User: The target is the Porphyromonas gliding motility-associated lipoprotein GldH: MRRIPRQVHRLLLLLLFLTLAMGCRGAREEGTYYAFQELTDGVWKQNMAVRFQLLFTSRASLHQIQIALRMDNRMEQMNLSLKAELQRNGYTYYTDTLRFHLADQPERWLRPGVLFHEYQAGLARALKMPYTGLFELRLTTLDERPLTGITAVGLRMKERP
The starting design is a minibinder: DELKELVKIYIKVFKKYLKEGVKKGNREFYIRIYKIHTKFLKEFLEENFSEEEKEELMKEFFQ

Predicted starting complex, target first:
Amino acid sequence: MRRIPRQVHRLLLLLLFLTLAMGCRGAREEGTYYAFQELTDGVWKQNMAVRFQLLFTSRASLHQIQIALRMDNRMEQMNLSLKAELQRNGYTYYTDTLRFHLADQPERWLRPGVLFHEYQAGLARALKMPYTGLFELRLTTLDERPLTGITAVGLRMKERP
Amino acid sequence: DELKELVKIYIKVFKKYLKEGVKKGNREFYIRIYKIHTKFLKEFLEENFSEEEKEELMKEFFQ
């Protein structure tokens, strides 16, 4: 009996916490998640994974995911490829190859005169998860050499209606 | 028993809280909350339920 009342008390306190936290509501634009990570010294090494934590709250929802790269003037490659793996507990639930076209000619960026350039590629247009919960999106470069000039990697995810 | 039903209510309330919360933005906050409550739930189930009941309730949690 004493153990059961203690455990019930703990659970009730957590439920009370959740109800109090739900009372702090605000009206905002919904459905879009944005995360952003800066890369040390603007270099993406071959042994380096960029990781994003993604919380999926519905198995019925379709999710759109996009990856953005922020670059500076050091970038010498006109094209690059990333491997994307959506993982949980060592299992990969989704994988894809992202391809970015950065320039048509050496040193001729699509947005000249800008210190930083941002390029986007769609990872998924309608991703449906087999389970709810926390997953990790792991991004690695597929290029043979370290990518110099990538200063940041961004992720945008939104739930499709 | 009564404890099992209370856990099921907790799971439903928590999942609804997460679902509504992430629609409002600030997903980083809800990721932290998810980690905290998932750790609590796993420990609570380990302490109070058989392995079969724990698996059943965790399956419901991940649906």
């Amino acid at each position: 009996m004493r153990r059961i009342p203690r455990q019930v008390h703990r659970l009730l306190l957590l439920l009370l916490f959740l109800t109090l936290a739900m009372g702090c509501r605000g009206a905002r634009e919904e459905g879009t998640y944005y995360a952003f990570q800066e890369l040390t010294d603007g270099v993406w090494k071959q042994n380096m994974a960029v990781r994003f934590q993604l919380l999926f709250t519905s198995r019925a929802s379709l999710h759109q995911i996009q990856i953005a790269l922020r670059m500076d003037n050091r970038m010498e490659q006109m094209n690059l490829s990333l491997k994307a793996e959506l993982q949980r507990n060592g299992y990969t639930y989704y994988t894809d190859t992202l391809r970015f076209h950065l320039a048509d000619q050496p040193e001729r960026w699509l947005r000249p005169g800008v210190l930083f350039h941002e390029y986007q590629a769609g990872l998924a247009r309608a991703l449906k998860m087999p389970y709810t919960g926390l997953f990790e999106l792991r991004l690695t470069t597929l290029d043979e050499r370290p990518l110099t000039g990538i200063t940041a990697v961004g992720l945008r995810m939104k739930e499709r209606p | 028993d009564e404890l099992k039903e209370l856990v099921k209510i907790y799971i439903k309330v928590f999942k609804k809280y997460l679902k509504e919360g992430v629609k409002k933005g600030n997903r980083e906050f809800y990721i932290r909350i998810y980690k905290i409550h998932t750790k609590f739930l796993k420990e609570f189930l380990e302490e109070n339920f058989s392995e079969e009941e724990k698996e059943e309730l965790m399956k419901e949690f991940f649906q």
How does it sit?

Model: Its first two helices lay nonpolar side chains against a leucine-rich target helix, around Leu11 to Leu18. They also reach the target's strands at Tyr33, Gln53, Leu55 and Leu134, and a loop at Thr57. The third helix ends beside target Thr132. All structures and binding effects here are evaluated by computer, not measured.

User: In the binder, classify leucine in place of Arg27 plus glutamine in place of Phe62: enhancing, neutral or detrimental?

Model: Detrimental, by prediction, so the start remains the running best. Leu27 touches target Tyr33 and Leu55, but cannot make arginine's hydrogen bond to the Leu55 backbone and no longer reaches Met157. Gln62 keeps the backbone bonds to target Thr132 but leaves Arg88. Either change could be responsible.

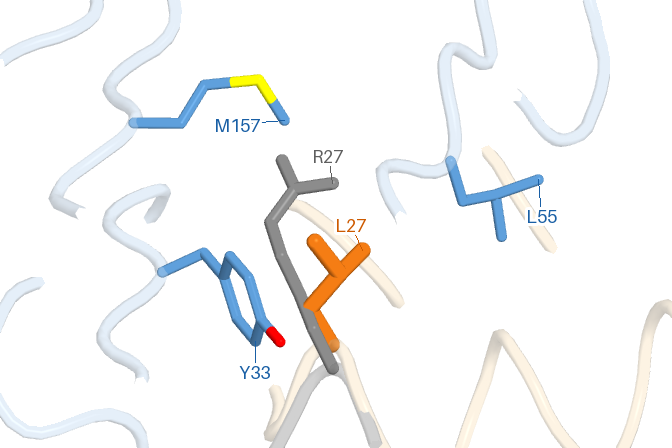
Leucine in place of Arg27 near target Tyr33, Leu55 and Met157, with old side chains gray, new ones orange and target residues blue. Each close-up shows one of several predicted models, with close polar atoms joined by dashes; the text goes by what most predictions agree on, which may be fewer bonds.

User: Say what valine in place of Leu18 and arginine in place of Lys19 do to the interaction.

Model: They tighten the modelled interaction, and both carry forward into a new running best. Lysine only rests on target Thr57, whereas arginine's broad, charged tip hydrogen-bonds to Thr57 and Ser61 and forms a salt bridge with Glu159. Val18, like leucine, only grazes the target, so arginine is the likelier contributor.

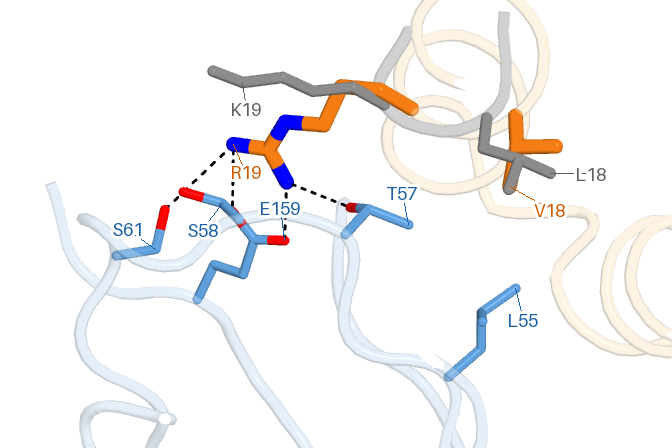
Arginine in place of Lys19 and valine in place of Leu18, with target Leu55, Thr57, Ser61 and Glu159.

User: Is leucine in place of Phe14, with glutamate in place of Phe62, harmful or helpful?

Model: Harmful, the prediction suggests. Leu14 still meets target Leu18, and Glu62 even gains a salt bridge with target Arg88. The smaller leucine may fill its space less well, and binder Asn48 loses its hydrogen bond to target Gln7, but the cause is unclear.

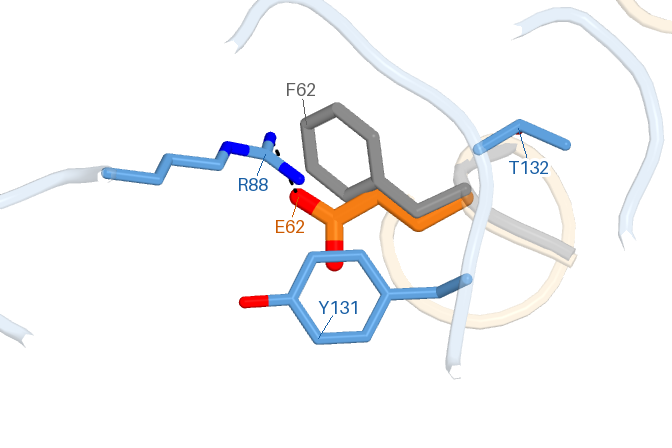
Glutamate in place of Phe62, with target Arg88, Tyr131 and Thr132.

User: How would you classify glutamine in place of Arg27 with alanine in place of Phe44?

Model: As enhancing predicted affinity, so both join the running best. Gln27, on the second helix, retains the hydrogen bond to the target's Leu55 backbone and also lies against that leucine. Ala44 still touches target Gln7 and Leu11, while the binder's first helix gains contacts with Ile4, Pro5 and Val8. Removing the ring may let that end settle differently, though neither change is tested alone.

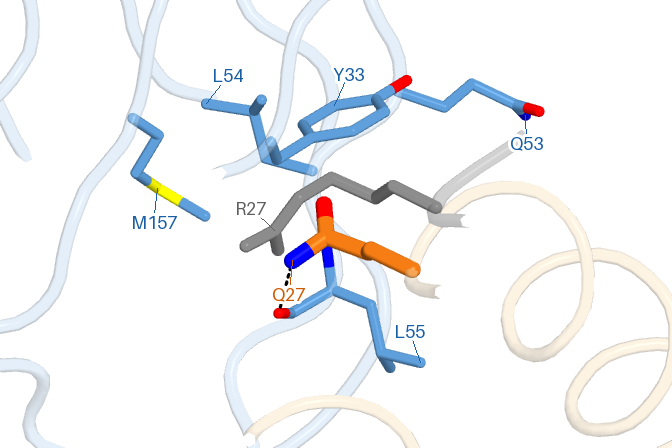
Glutamine in place of Arg27, with target Tyr33, Leu55 and Met157.

User: What do phenylalanines in place of Tyr17 and Tyr30 do?

Model: Nothing notable; the predicted interaction holds and the running best stays. Both rings remain on target Leu18, with Phe17 adding Leu15 and Phe30 adding Met22. The hydroxyls seem dispensable on this greasy surface.

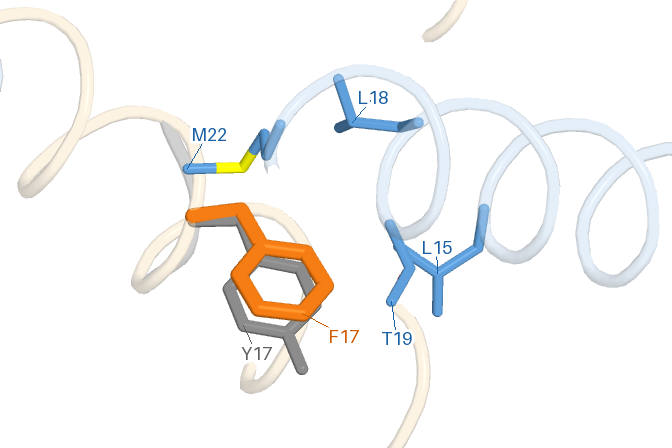
Phenylalanine in place of Tyr17, with target Leu15, Leu18, Thr19 and Met22.

User: Are glutamine in place of Phe29, tyrosine in place of Ile31 and phenylalanine in place of His37 harmful or helpful?

Model: Helpful, as modelled, and all three enter the running best. Tyr31 keeps isoleucine's packing on the strands and adds hydrogen bonds to target Tyr33 and the Gln53 backbone. Phe37 spans target Leu11, Leu14 and Leu15, where the more polar histidine meets only Leu14. Gln29 gives up target Arg25 and hardly touches anything. The new contacts at 31 and 37 plausibly both help.

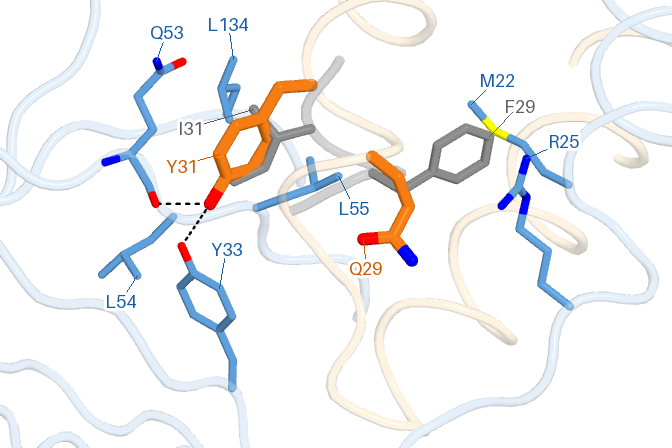
Tyrosine in place of Ile31 and glutamine in place of Phe29, with target Arg25, Tyr33, Gln53 and Leu55.

User: Classify aspartate in place of Tyr34 plus valine in place of Ala44.

Model: Strongly detrimental in the prediction, with no reliable docking left. Tyr34 covers target Leu55, Gly133 and Leu134, a nonpolar patch that a short, charged aspartate should suit poorly. Valine, which is less comfortable in a helix than alanine, may add to the cost.

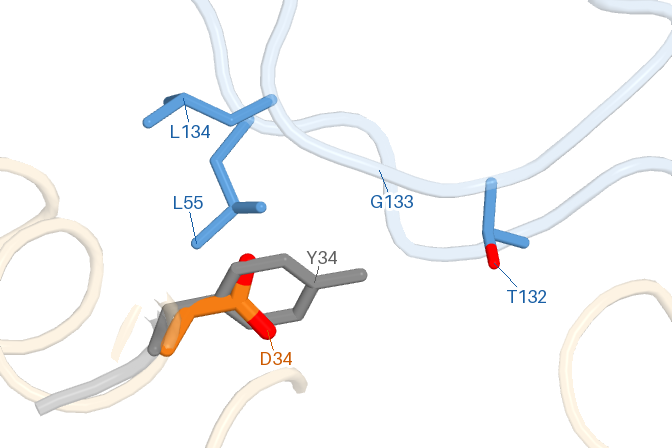
Aspartate in place of Tyr34, overlaid on the earlier design's pose, with target Leu55, Gly133 and Leu134.

User: Say what asparagine in place of Arg19, lysine in place of Gln27 and valine in place of Asn48 do.

Model: They greatly loosen the predicted interaction, leaving the binder's placement uncertain. The original residues make polar links to the target: Arg19 to Thr57, Ser61 and Glu159, Gln27 to the Leu55 backbone, and Asn48 to Gln7. Disturbing them all may be too much, but the blame cannot be divided.

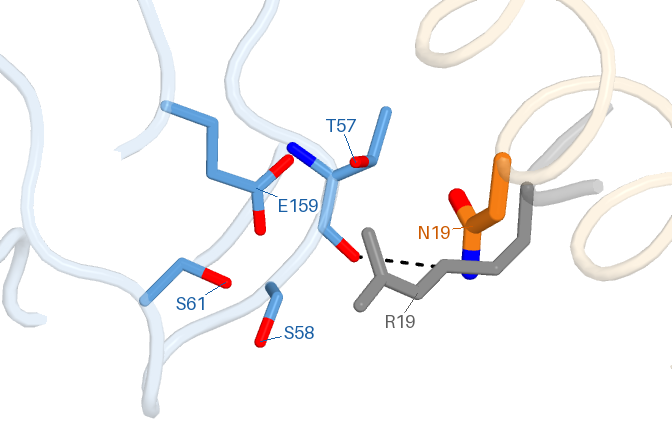
Asparagine in place of Arg19, with target Thr57, Ser58, Ser61 and Glu159.

User: Is aspartate in place of Lys35, with glutamine in place of Phe40, harmful or helpful?

Model: Neither, by prediction, so the running best stands. Asp35 lets go of target Gln53 and Leu134, while Gln40 keeps target Leu14 but leaves Arg10. The lost contacts appear to contribute little.

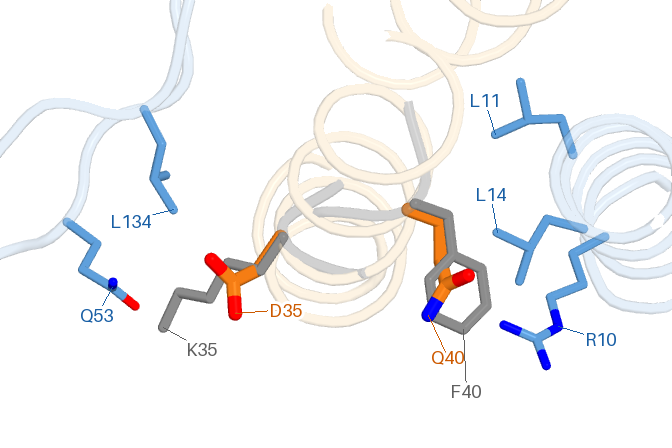
Glutamine in place of Phe40 and aspartate in place of Lys35, with target Arg10, Leu14, Gln53 and Leu134.

User: Where do you class lysine in place of Glu28 with methionine in place of Gln63?

Model: As detrimental to computed affinity. Glu28 hydrogen-bonds to target Tyr33 and lies against it; lysine, which cannot accept that bond, only brushes the ring. Met63, at the binder's tip, trades a backbone bond to target Thr132 for packing on Arg59 and Tyr131, which apparently does not compensate.

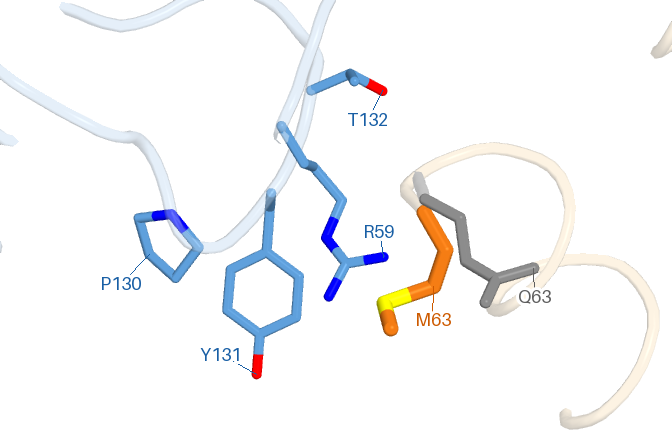
Methionine in place of Gln63, with target Arg59, Tyr131 and Thr132.

User: What do tryptophan in place of Tyr30 and proline in place of Glu43 do?

Model: They sharply loosen the modelled interaction. Tyr30 sits on target Leu18 and Met22, but the bulkier tryptophan scarcely engages the target. Pro43 forfeits the salt bridge to target Arg10 and probably distorts the second helix, since proline lacks the backbone hydrogen a helix needs.

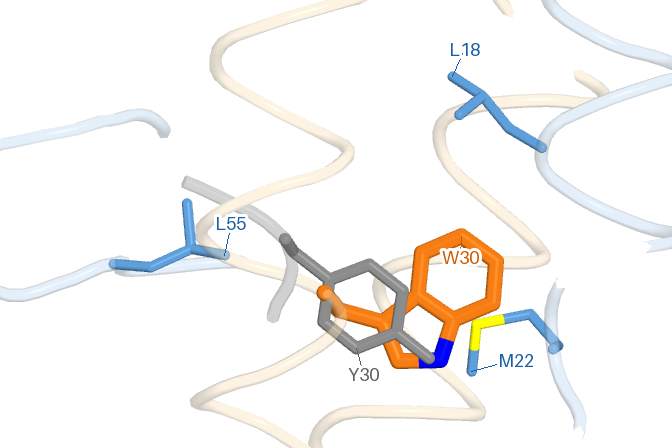
Tryptophan in place of Tyr30, with target Leu18, Met22 and Leu55.

User: Is phenylalanine in place of Tyr17, with glutamine in place of Arg19, harmful or helpful?

Model: Predicted to be harmful. Phe17 keeps the same contacts, target Leu18 and Thr19, and is tolerated in an earlier mutant. That points to Gln19, which still touches target Thr57 but loses arginine's hydrogen bonds and its salt bridge to Glu159.

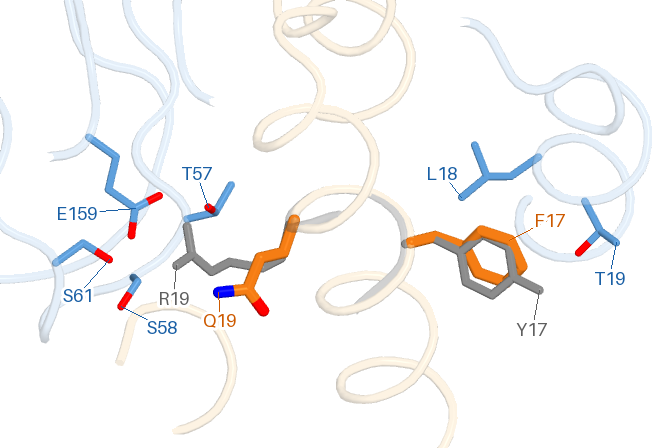
Glutamine in place of Arg19 and phenylalanine in place of Tyr17, with target Leu18, Thr57, Ser61 and Glu159.

User: Classify serine in place of Glu28 plus tyrosine in place of Leu41.

Model: Highly detrimental, as computed. Serine seems too short to hold target Tyr33, and the hydrogen bond disappears. Tyr41 touches target Leu11 as leucine does, though its bulk may disturb the fit. The contacts alone do not explain so large a drop.

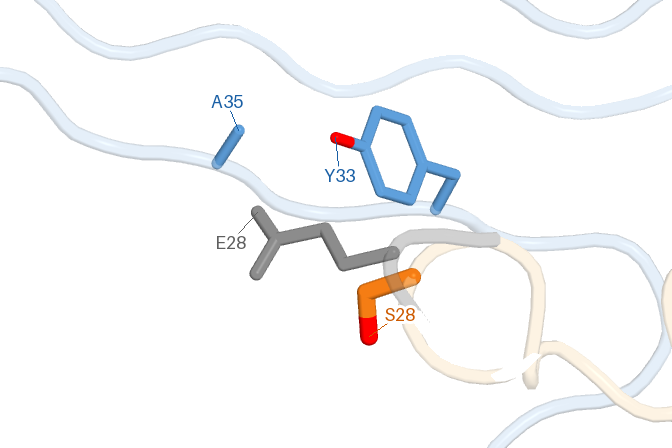
Serine in place of Glu28, with target Tyr33 and Ala35.

User: Say what alanine in place of Val18, phenylalanine in place of Tyr30 and leucine in place of Ile33 do.

Model: They loosen the predicted interaction a great deal. Ala18 loses target Leu55, Leu33 keeps target Phe17 but loses Leu18, and binder Glu28 comes off target Tyr33. Phe30 retains its contacts and is tolerated in an earlier mutant, so poorer packing at 18 or 33 is the likelier cause.

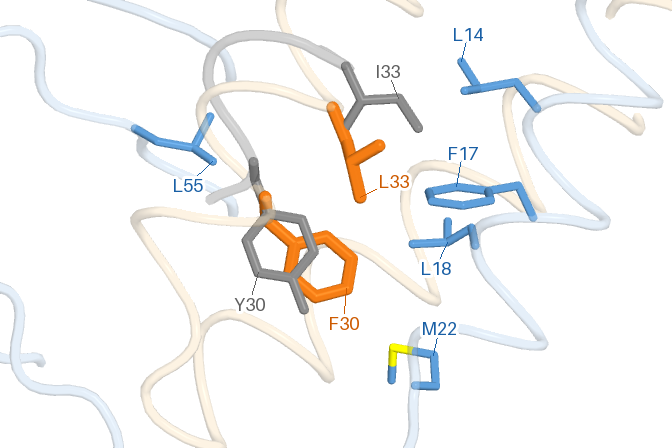
Phenylalanine in place of Tyr30 and leucine in place of Ile33, with target Phe17, Leu18 and Met22.

User: Are tyrosine in place of Arg19 and histidine in place of Ala44 harmful or helpful?

Model: Very harmful, according to a prediction that yields no trustworthy arrangement. Tyrosine cannot reproduce the salt bridge to target Glu159. Histidine may fit poorly beside target Gln7, although the starting design accommodates phenylalanine there, so size alone is a weak explanation.

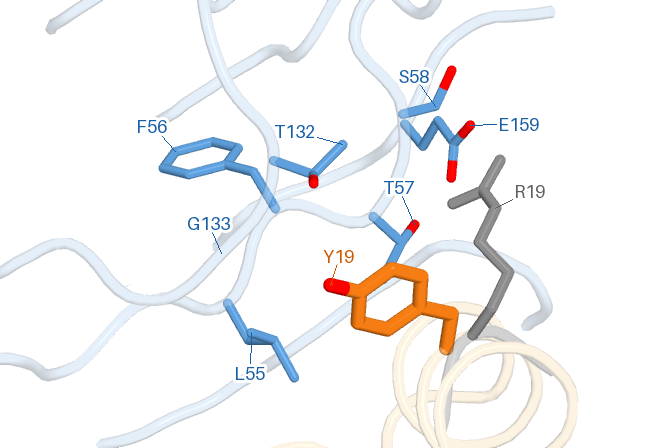
Tyrosine in place of Arg19, with target Thr57, Ser58 and Glu159.

User: Classify methionine in place of Tyr17, isoleucine in place of Val22 and glutamine in place of Glu43.

Model: Detrimental to predicted affinity. Met17 keeps target Leu18 and Thr19 and adds Met22, but is floppier than a ring. Ile22 holds target Leu55 and loses Thr57. Gln43 reduces the salt bridge with target Arg10 to a hydrogen bond. Small costs may be adding up.

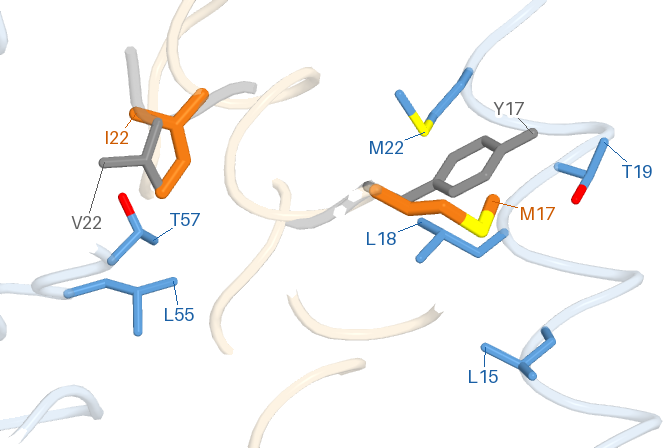
Methionine in place of Tyr17 and isoleucine in place of Val22, with target Leu18, Met22, Leu55 and Thr57.

User: What do methionine in place of Tyr10 and glutamate in place of Arg19 do?

Model: They loosen the computed interaction. Met10 stays on target Leu11, Leu12 and Leu15 but loses Val8. Glu19 keeps only its packing on target Thr57 and brings a negative charge near Glu159, where repulsion may replace attraction.

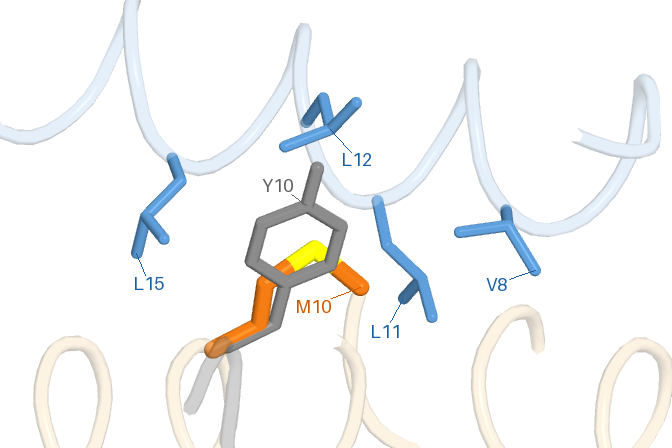
Methionine in place of Tyr10, with target Val8, Leu11, Leu12 and Leu15.

User: Is lysine in place of Phe14, with glutamine in place of Glu47, harmful or helpful?

Model: Severely harmful, as modelled; no dependable complex emerges. Phe14 lies against target Leu15 and Leu18, where burying lysine's charge should be costly. The change at 47, beside target Gln7, is chemically milder and probably matters less.

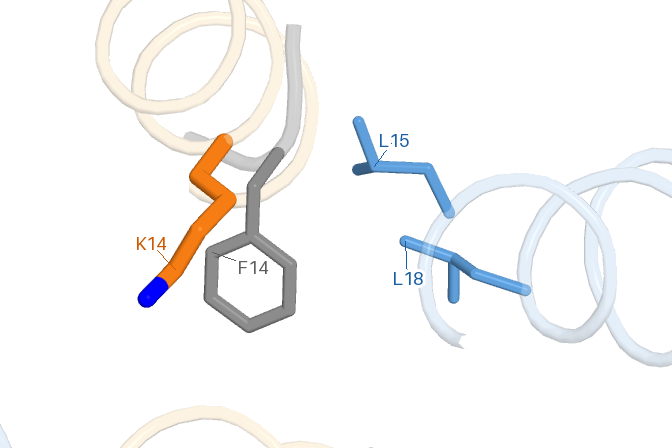
Lysine in place of Phe14, overlaid on the earlier design's pose, with target Leu15 and Leu18.

User: Classify isoleucine in place of Tyr31 plus tyrosine in place of Phe62.

Model: Detrimental, by prediction. Ile31 preserves the packing but loses the hydrogen bonds to target Tyr33 and Gln53, and binder Glu28 also leaves Tyr33. Tyr62 keeps the Thr132 backbone bonds and gains target Arg88. This supports a role for Tyr31, without isolating it.

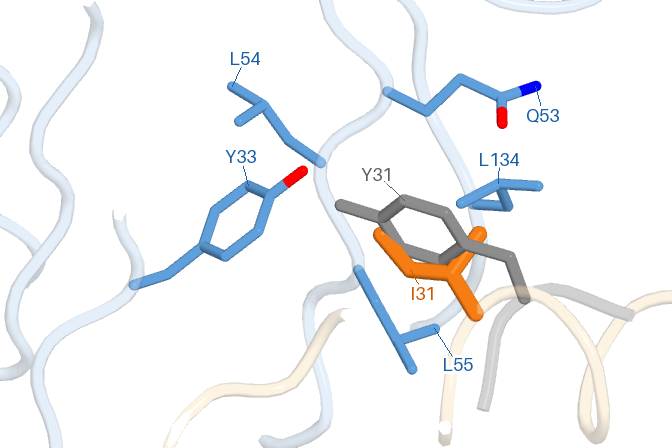
Isoleucine in place of Tyr31, with target Tyr33, Gln53, Leu55 and Leu134.

User: Which design is best overall?

Model: The one carrying Val18, Arg19, Gln27, Gln29, Tyr31, Phe37 and Ala44, predicted to bind far better than the start, with a confidently modelled interface: DELKELVKIYIKVFKKYVREGVKKGNQEQYYRIYKIFTKFLKEALEENFSEEEKEELMKEFFQ

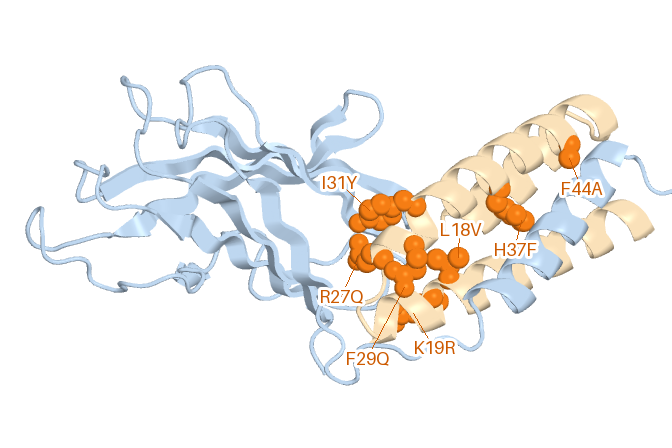
The final complex, with the target pale blue, the binder pale orange and side chains that differ from the start as orange spheres.

User: What does this target want from a binder?

Model: The predictions favor close nonpolar packing secured by well-placed polar groups. Binder Tyr10, Phe14 and Phe37, with rings at 17 and 30 and isoleucine at 33, cover the target's leucine-rich helix. Binder Val18, Val22 and Tyr34 cover target Leu55.

For polar links, they favor arginine at 19, facing target Thr57, Ser61 and Glu159; glutamine at 27, bonding to the Leu55 backbone; and Glu28 and Tyr31, bonding to target Tyr33. Glu43 pairs with target Arg10, and alanine suits 44. Phe62 is worth keeping, since every mutant replacing it fares worse, though its contacts do not show why. Positions 35 and 40 look more forgiving.

The predictions argue against charges at 14 or 34, neutral or acidic residues at 19, tryptophan at 30 and proline within the second helix. Every mutant combines changes, so these preferences for individual positions remain inferences.